The target is a bacterial ribbon-helix-helix protein, a CopG domain-containing protein.

Target sequence: MTMQKKVMTSIKLQKKLHQRLQQRIIEDGYGMRGKSKWIIESIESLLTLSDYPTLVDIAEDMDQLSDMVSIRVPETLMVRIEQAIVHVRKQYPKLEGVKSNLIRASIMQRLLRQSASVTEA

Starting binder: SLRPLSPEQERNAFELLIILFENDPEAARIVKKYEGSGSVQDVINELKDPKRKRIAQKVRRLAQ

Modelled complex:
Amino acid sequence: MTMQKKVMTSIKLQKKLHQRLQQRIIEDGYGMRGKSKWIIESIESLLTLSDYPTLVDIAEDMDQLSDMVSIRVPETLMVRIEQAIVHVRKQYPKLEGVKSNLIRASIMQRLLRQSASVTEA
Amino acid sequence: SLRPLSPEQERNAFELLIILFENDPEAARIVKKYEGSGSVQDVINELKDPKRKRIAQKVRRLAQ
């Protein structure tokens, strides 16, 4: 891809989850634009799991979603996200907020992983 | 089958479960009971509420 259009999208996070995310972005060595890249990579990673639709509702009951996070997403990834939303809704037609839940699940999955710099010691 | 989580994976999972269960006093108590002294599987085994048990199982799955 020599040129990519980007679209803004937003999700809400619980304050403590957002604080942990910001700490992890620093620990992982990302720069000023690092939040979007970090989250984009998280989404791509979640979508590689064959059973990702079963994992999307992990944060369904999360309260106090006080923090708004905006990210710039390549249009090609947005198409993949939209396709994933359709796929999840086919399996879980009553699930609400599928996009937000998908992105939150992807963040949680990455937070559960060790930083690459730590695991290579 | 399920593989043991590394010490860092356990710590990360407990940190997340504390966030996810903060508004459920019984689930929060169980997470705190095993934090530092047990495993996420211990939390899963003790939780009675099927929904909270399922959430903890998904956290363990994602941590692998």

All structures and outcomes here are computed, so each verdict reflects a predicted interface and not a measured affinity.

Step 1 puts E8→G/E22→Q/L62→Q into the starting binder. Its E8 hydrogen-bonds to target Q114, E22 hydrogen-bonds to target Q14 and pairs with target K16, and L62 rests against target L55, Q109 and L112. The variant ranks far lower than the start. The binder docks differently, with G8 and Q62 making no lasting contact and Q22 hydrogen-bonding to target Q64. Giving up polar links and a hydrophobic contact together probably undermines the original arrangement, though no one substitution can be blamed.

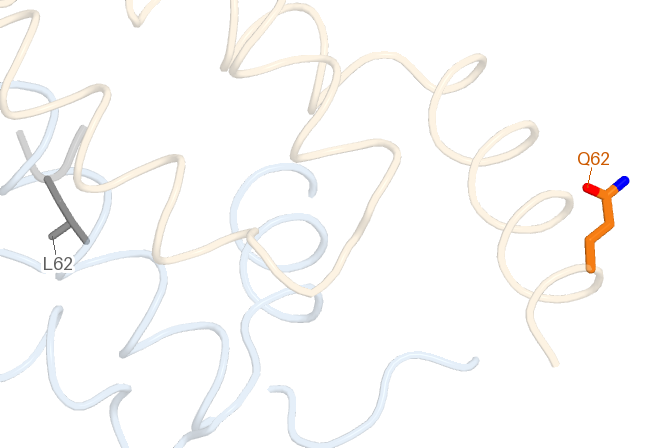
L62→Q with the old binder overlaid on the new pose, old side chain gray and new orange; target residues, blue in these close-ups, are too distant to appear here. Only one of the repeated predictions is pictured each time, with dashes for its possible hydrogen bonds; a bond that most other predictions lack is treated as absent in the text.

Step 2 is L16→N, in the binder's first helix, where the leucine lies against target M108 and L112. This is expected to reduce affinity sharply. The binder can no longer be placed on the target with confidence, so there are no new contacts to interpret. The likely cause is that a polar amide is costly to bury against two greasy side chains, which offer it little hydrogen bonding in exchange for the water it sheds.

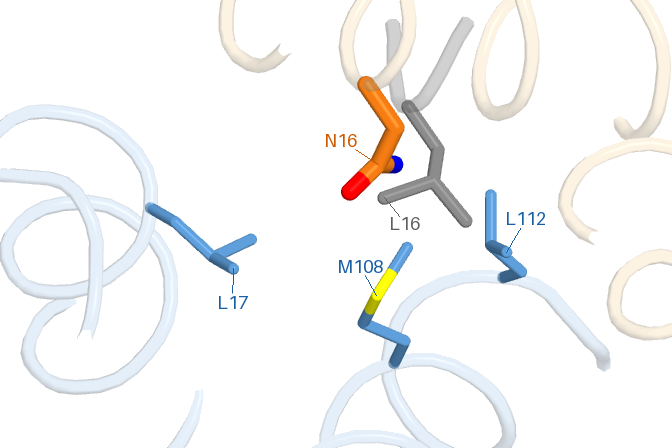
L16→N with target L17, M108 and L112.

Step 3 combines I19→N/V59→W/L62→T. Binder I19 contacts target K16 and L17, while in the fourth helix V59 meets target L112 and L62 meets target L55, Q109 and L112. The predicted effect is strongly negative. The binder adopts another orientation, in which N19 keeps only target K16 and neither W59 nor T62 has a stable partner. Changing the size or polarity of three hydrophobic residues at once plausibly spoils the fit of both helices.

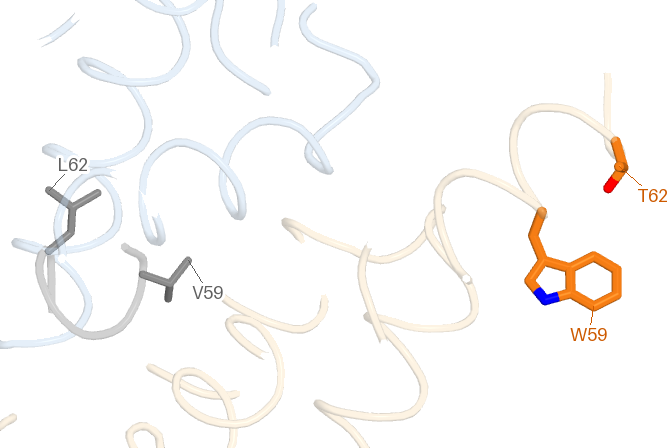
L62→T and V59→W, with the old binder overlaid on the new pose and no target residue in range.

Step 4 tries A63→L near the binder's C terminus, where the alanine touches target L112. It ranks lower. Leucine contacts the same target residue and gains no other partner. I infer that a methyl group already fills the useful space, and extra bulk is awkward even when it is hydrophobic.

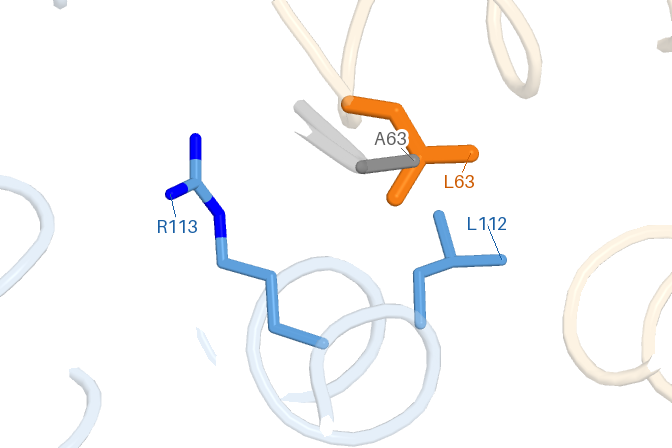
A63→L beside target L112 and R113.

Step 5 makes D42→E/K48→E, in the binder's third helix and a loop, at positions without consistent target contact. The predicted effect is neutral, and the start remains the running best. Neither glutamate engages the target, which is probably why the added negative charge matters little.

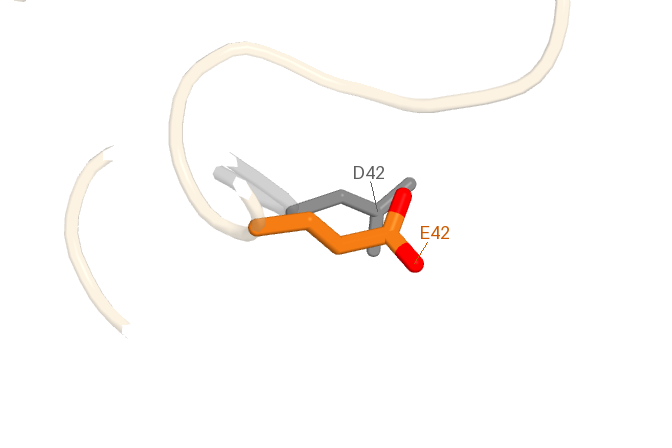
D42→E, with no target residue near enough to draw.

Step 6 is K32→R in the binder's second helix, where the lysine has no regular target partner. The predicted effect is positive, and this variant becomes the running best. Arginine has no regular partner either, but binder E8 and N12 gain hydrogen bonds to the backbone of target S115 and L111, respectively. The effect may be indirect, since nothing at position 32 itself explains it.

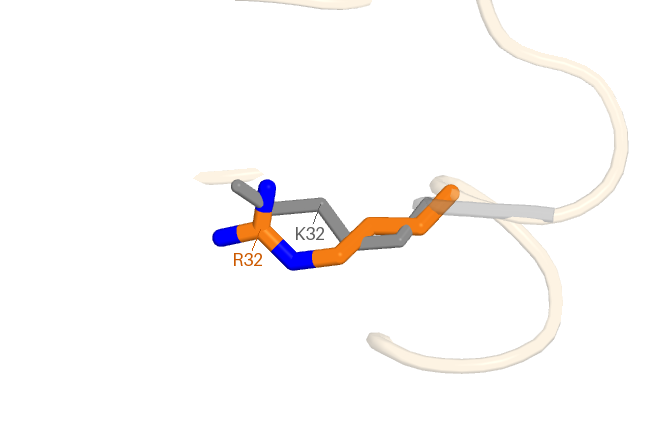
K32→R, with no target residue within drawing distance.

Step 7 introduces A13→M/I19→K/R61→M. Binder A13 grazes target L112, I19 lies against target K16 and L17, and R61 forms a salt bridge with target D51 while leaning on target L55. The result ranks far below the running best. M13 still only grazes its neighbour, K19 retains just target K16, and M61 makes faint contact with target D51 and L55. Binder N12 also loses hydrogen bonds to the target backbone. Both the missing salt bridge and a new positive charge beside a target lysine could contribute.

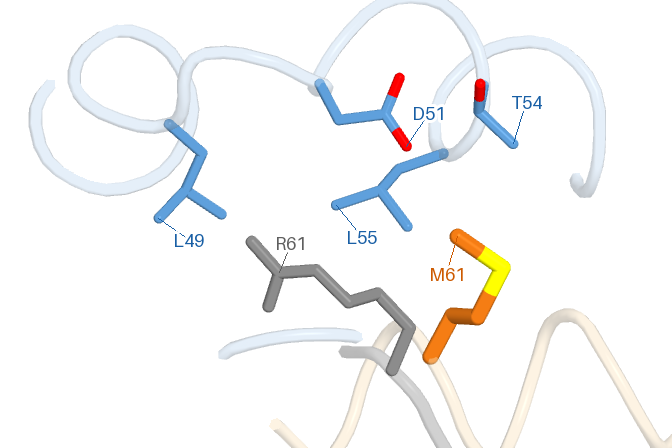
R61→M with target L49, D51, T54 and L55.

Step 8, E15→D, shortens the binder side chain that forms a salt bridge with target R20. The substitution is expected to reduce affinity. Aspartate holds no steady contact, and the two hydrogen bonds gained in step 6 disappear. Because the charge is unchanged, reach is the likely issue: glutamate's extra methylene seems necessary to bring the carboxylate to the arginine.

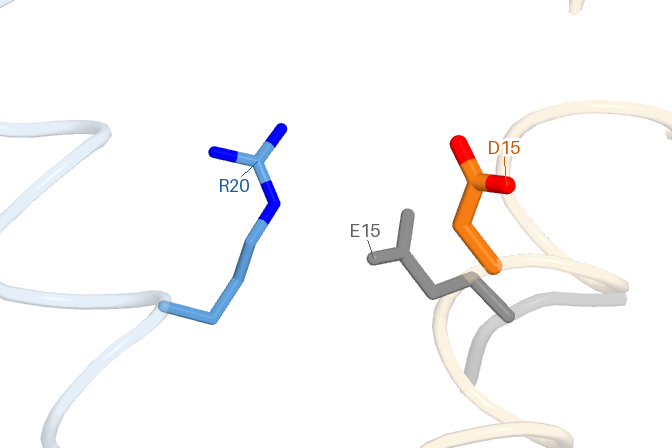
E15→D and target R20.

Step 9 pairs Q9→T/S37→T. Binder Q9 only brushes target L112, and S37 sits in a loop with no persistent target contact. The pair ranks higher, so both substitutions are carried forward. T9 lightly touches target L112 and Q114, T37 stays unengaged, and binder E22 loses its packing against target K16. These small contact changes do not account for the gain.

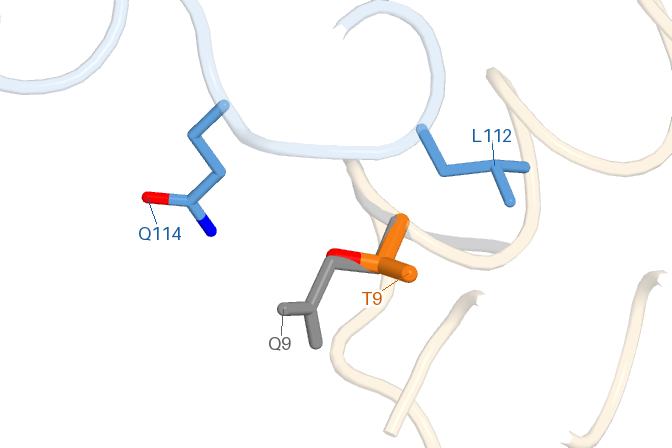
Q9→T near target L112 and Q114.

Step 10 tests N12→S/E22→D/R54→M. Binder N12 sits against target L112 and hydrogen-bonds to the backbone of target L112 and R113. At this point E22 only skims target Q14, K16 and Q64, and R54 has no stable partner. The ranking is essentially unchanged, and the set is not kept. S12 retains the packing without the hydrogen bonds, D22 forms a salt bridge with target K16, and M54 stays free, while binder K51 loses its bridge to target D61. Gains and losses may roughly cancel.

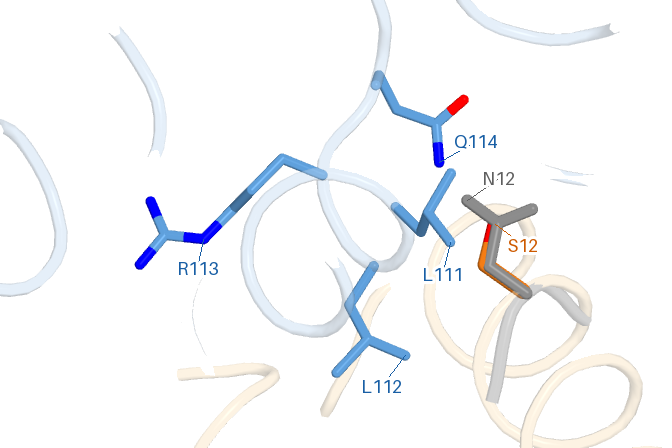
N12→S alongside target L111, L112, R113 and Q114.

Step 11 alters the binder's fourth helix with R54→Y/V59→L/L62→N. R54 is unengaged, V59 contacts target I58 and L112, and L62 contacts target L55, I58 and Q109. Predicted affinity stays about level, leaving the running best in place. Y54 now reaches target I58, L59 keeps target L112, and N62 keeps target L55, but binder K58 loses its links to target T54, D57 and I58. A polar residue at position 62 is thus tolerable in this company, perhaps because the tyrosine and new packing by binder L16 and I19 compensate.

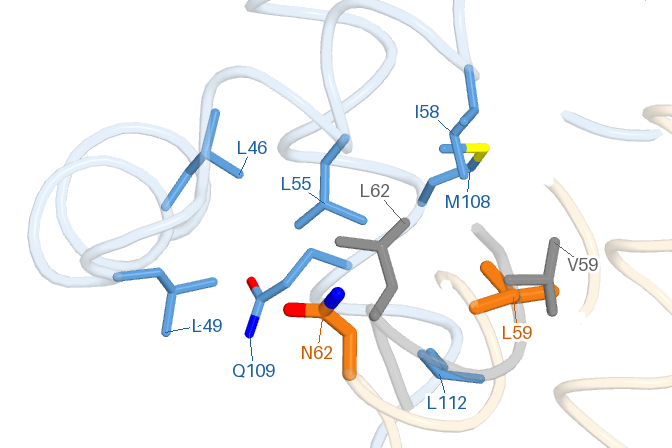
L62→N and V59→L among target residues including L55, I58, M108, Q109 and L112.

Step 12 is A63→W, replacing the binder alanine that rests on target L112. A large drop in affinity is predicted. The tryptophan finds no lasting contact and the binder shifts, separating E15 from target R20, I19 from target K16, and L20 from target M108. The indole apparently cannot fit where the methyl did, which suggests how one oversized side chain can disturb contacts on another helix.

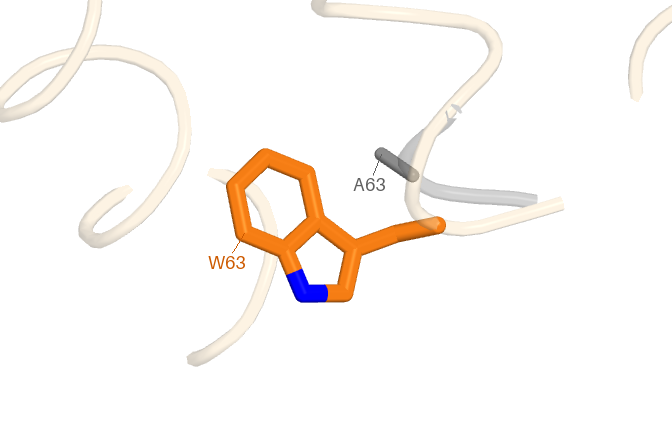
A63→W, with the old binder superimposed on the new pose and no target residue close enough to show.

Step 13 brings N12→L/I18→L/L62→M. Binder N12 hydrogen-bonds to the backbone of target L112 and R113, I18 has no steady partner, and L62 touches target L55, I58 and Q109. The combination is expected to enhance affinity and becomes the running best. L12 trades the hydrogen bonds for packing against the same residues, and L18 remains unengaged. M62 keeps the leucine's partners, adds target A105, M108 and L112, and hydrogen-bonds through its backbone to target R113. Flexible methionine may follow this largely nonpolar surface better than branched leucine, although its share of the gain is not isolated.

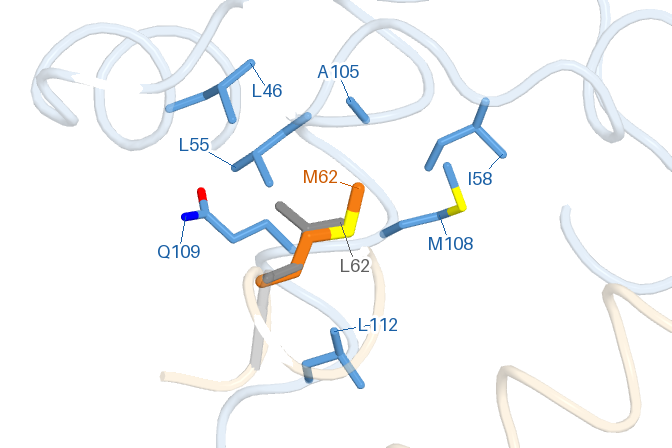
L62→M with target L46, L55, I58, A105, M108, Q109 and L112.

Step 14 applies R61→M/A63→V. Binder R61 pairs with target D51 and hydrogen-bonds to target T54, and A63 contacts target L112. The predicted effect is negative. M61 lies against target L55 but makes neither polar interaction, while V63 keeps the alanine's partner. The lost charge pair, crowding by the branched valine, or both could be responsible.

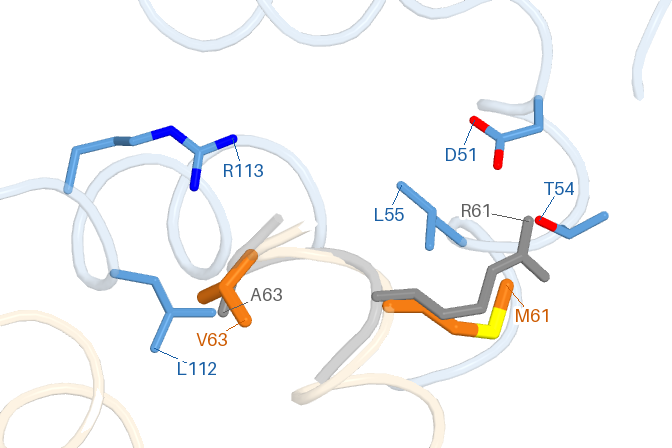
R61→M and A63→V with target D51, T54, L55, L112 and R113.

Step 15 makes E22→W/V59→W/Q64→E. In the binder, E22 leans on target K16, V59 meets target L112, and the terminal Q64 brushes target R113. This design ranks much lower. W22 contacts target D63 and Q64, W59 spreads over target L55, I58, M108, Q109 and L112, and E64 is left free. However, the binder moves, pulling L12 off target L112 and R113 and I19 off target R20. The tryptophans seem to win their contacts at the expense of the first helix.

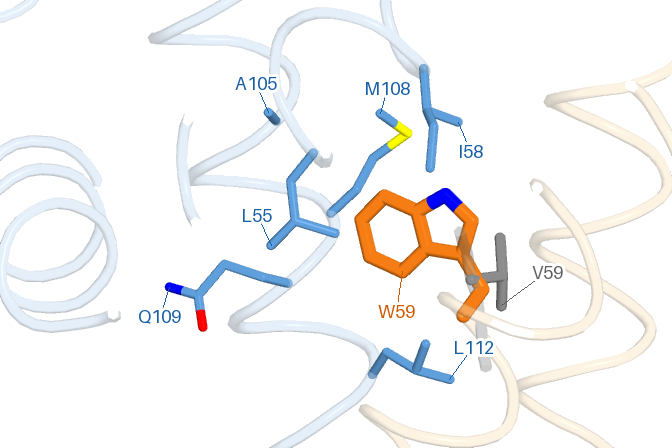
V59→W with target L55, I58, A105, M108, Q109 and L112.

Step 16 tries R52→K/I55→Y/A63→I. Binder R52 has no regular target contact, I55 rests against target E60, and A63 against target L112. Affinity is expected to fall substantially. K52 stays unengaged, Y55 contacts target I58 and A59 and hydrogen-bonds to the backbone of target A59 and E60, and I63 still meets target L112. Binder L12 loses target R113. Given steps 4 and 12, bulk at position 63 is a reasonable suspect, but the tyrosine may also carry a cost despite its hydrogen bonds.

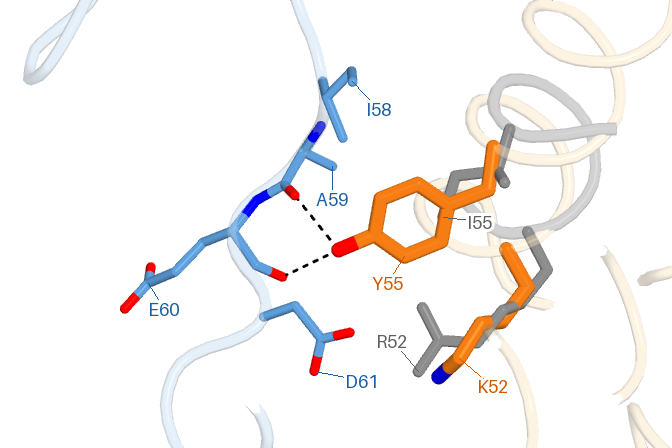
I55→Y and R52→K with target I58, A59, E60 and D61.

Step 17, A63→E, puts an acid where the binder's methyl group meets target L112. The predicted effect is heavily negative. Glutamate makes only glancing contact with target L112 and R113 and forms no salt bridge, while binder R3 ends up near the like charge of target R113. A longer, charged side chain probably suits this tight nonpolar spot poorly, even with an arginine nearby.

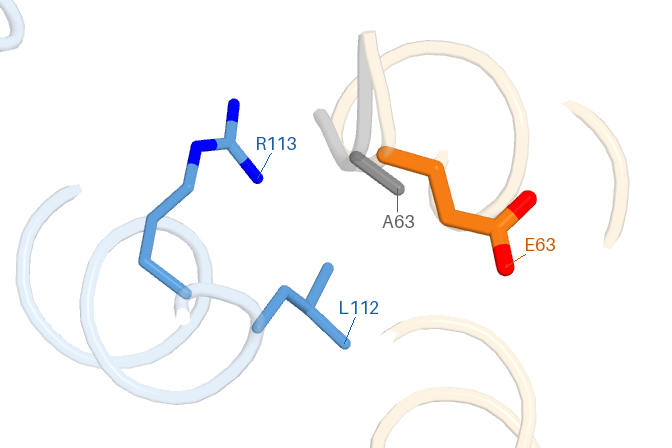
A63→E next to target L112 and R113.

Step 18 changes the binder's first helix with L12→G/E15→S/L20→M. L12 contacts target L112 and R113, E15 pairs with target R20, and L20 touches target M108. The variant falls far down the ranking. G12 scarcely reaches target L112, S15 offers target R20 a hydrogen bond in place of the salt bridge, and M20 meets target D61 instead. Binder V59 also loses target L112. Thinner hydrophobic cover and the lost charge pair are plausible causes, and glycine may loosen the helix as well.

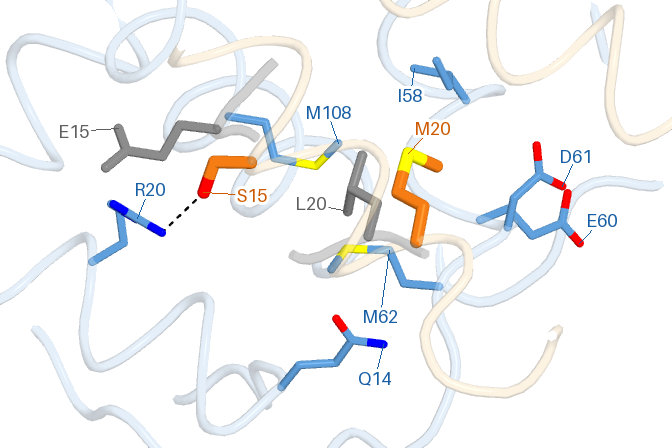
L20→M and E15→S with target residues including R20, D61, M62 and M108.

Step 19 is A13→K/N23→Y/A63→V. Binder A13 and N23 lightly touch target L112 and Q64, respectively, and A63 sits against target L112. The set is expected to reduce affinity greatly. K13 and Y23 now press more fully against those partners and V63 keeps its contact, yet binder V59 loses target L112. Crowding around that target leucine could explain the result, though the three substitutions cannot be separated.

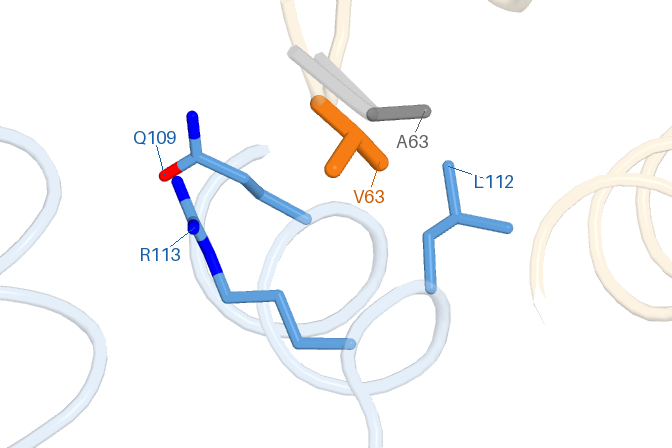
A63→V with target Q109, L112 and R113.

The best design overall is the one from step 13, carrying Q9→T/N12→L/I18→L/K32→R/S37→T/L62→M. It ranks far higher than the start, and its interface is predicted with confidence.

Final binder: SLRPLSPETERLAFELLLILFENDPEAARIVRKYEGTGSVQDVINELKDPKRKRIAQKVRRMAQ

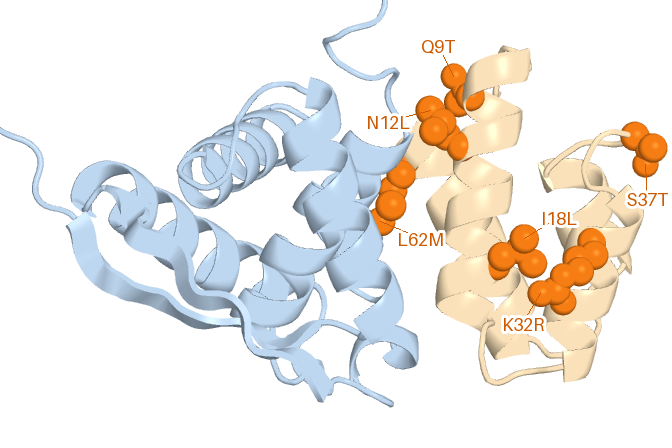
The whole final complex, with the target pale blue, the binder pale orange and side chains that differ from the start as orange spheres.

The predictions favor a binder whose first and fourth helices cover target M108, L112 and their neighbours with well-sized hydrophobic side chains. That means leucine at binder positions 12, 16 and 20, a modest aliphatic residue at 59, methionine at 62 reaching toward target L55, I58 and A105, and alanine at 63. Binder I19 extends the packing to target K16, L17 and R20. Single substitutions give the clearest support for L16 and A63, whereas L12 and M62 are supported only as part of a group.

Around that core, the models favor charged side chains long enough to reach their partners: binder E15 for target R20, K58 for target D57, and R61 for target D51. Only E15 is tested alone. At the edges, binder E8, E22 and I55 rest against target Q114, K16 and E60, respectively. Binder R32 and the T9/T37 pair are also preferred, for reasons the contacts leave open.

The predictions argue against a polar residue at binder position 16, a shorter acid at 15, and added bulk or charge at 63. Tryptophan at 59 and polar or charged residues at 19 appear only in combinations that rank far lower, so they deserve caution too. Extra contacts at one position tend not to be rewarded when they displace the packing around target L112.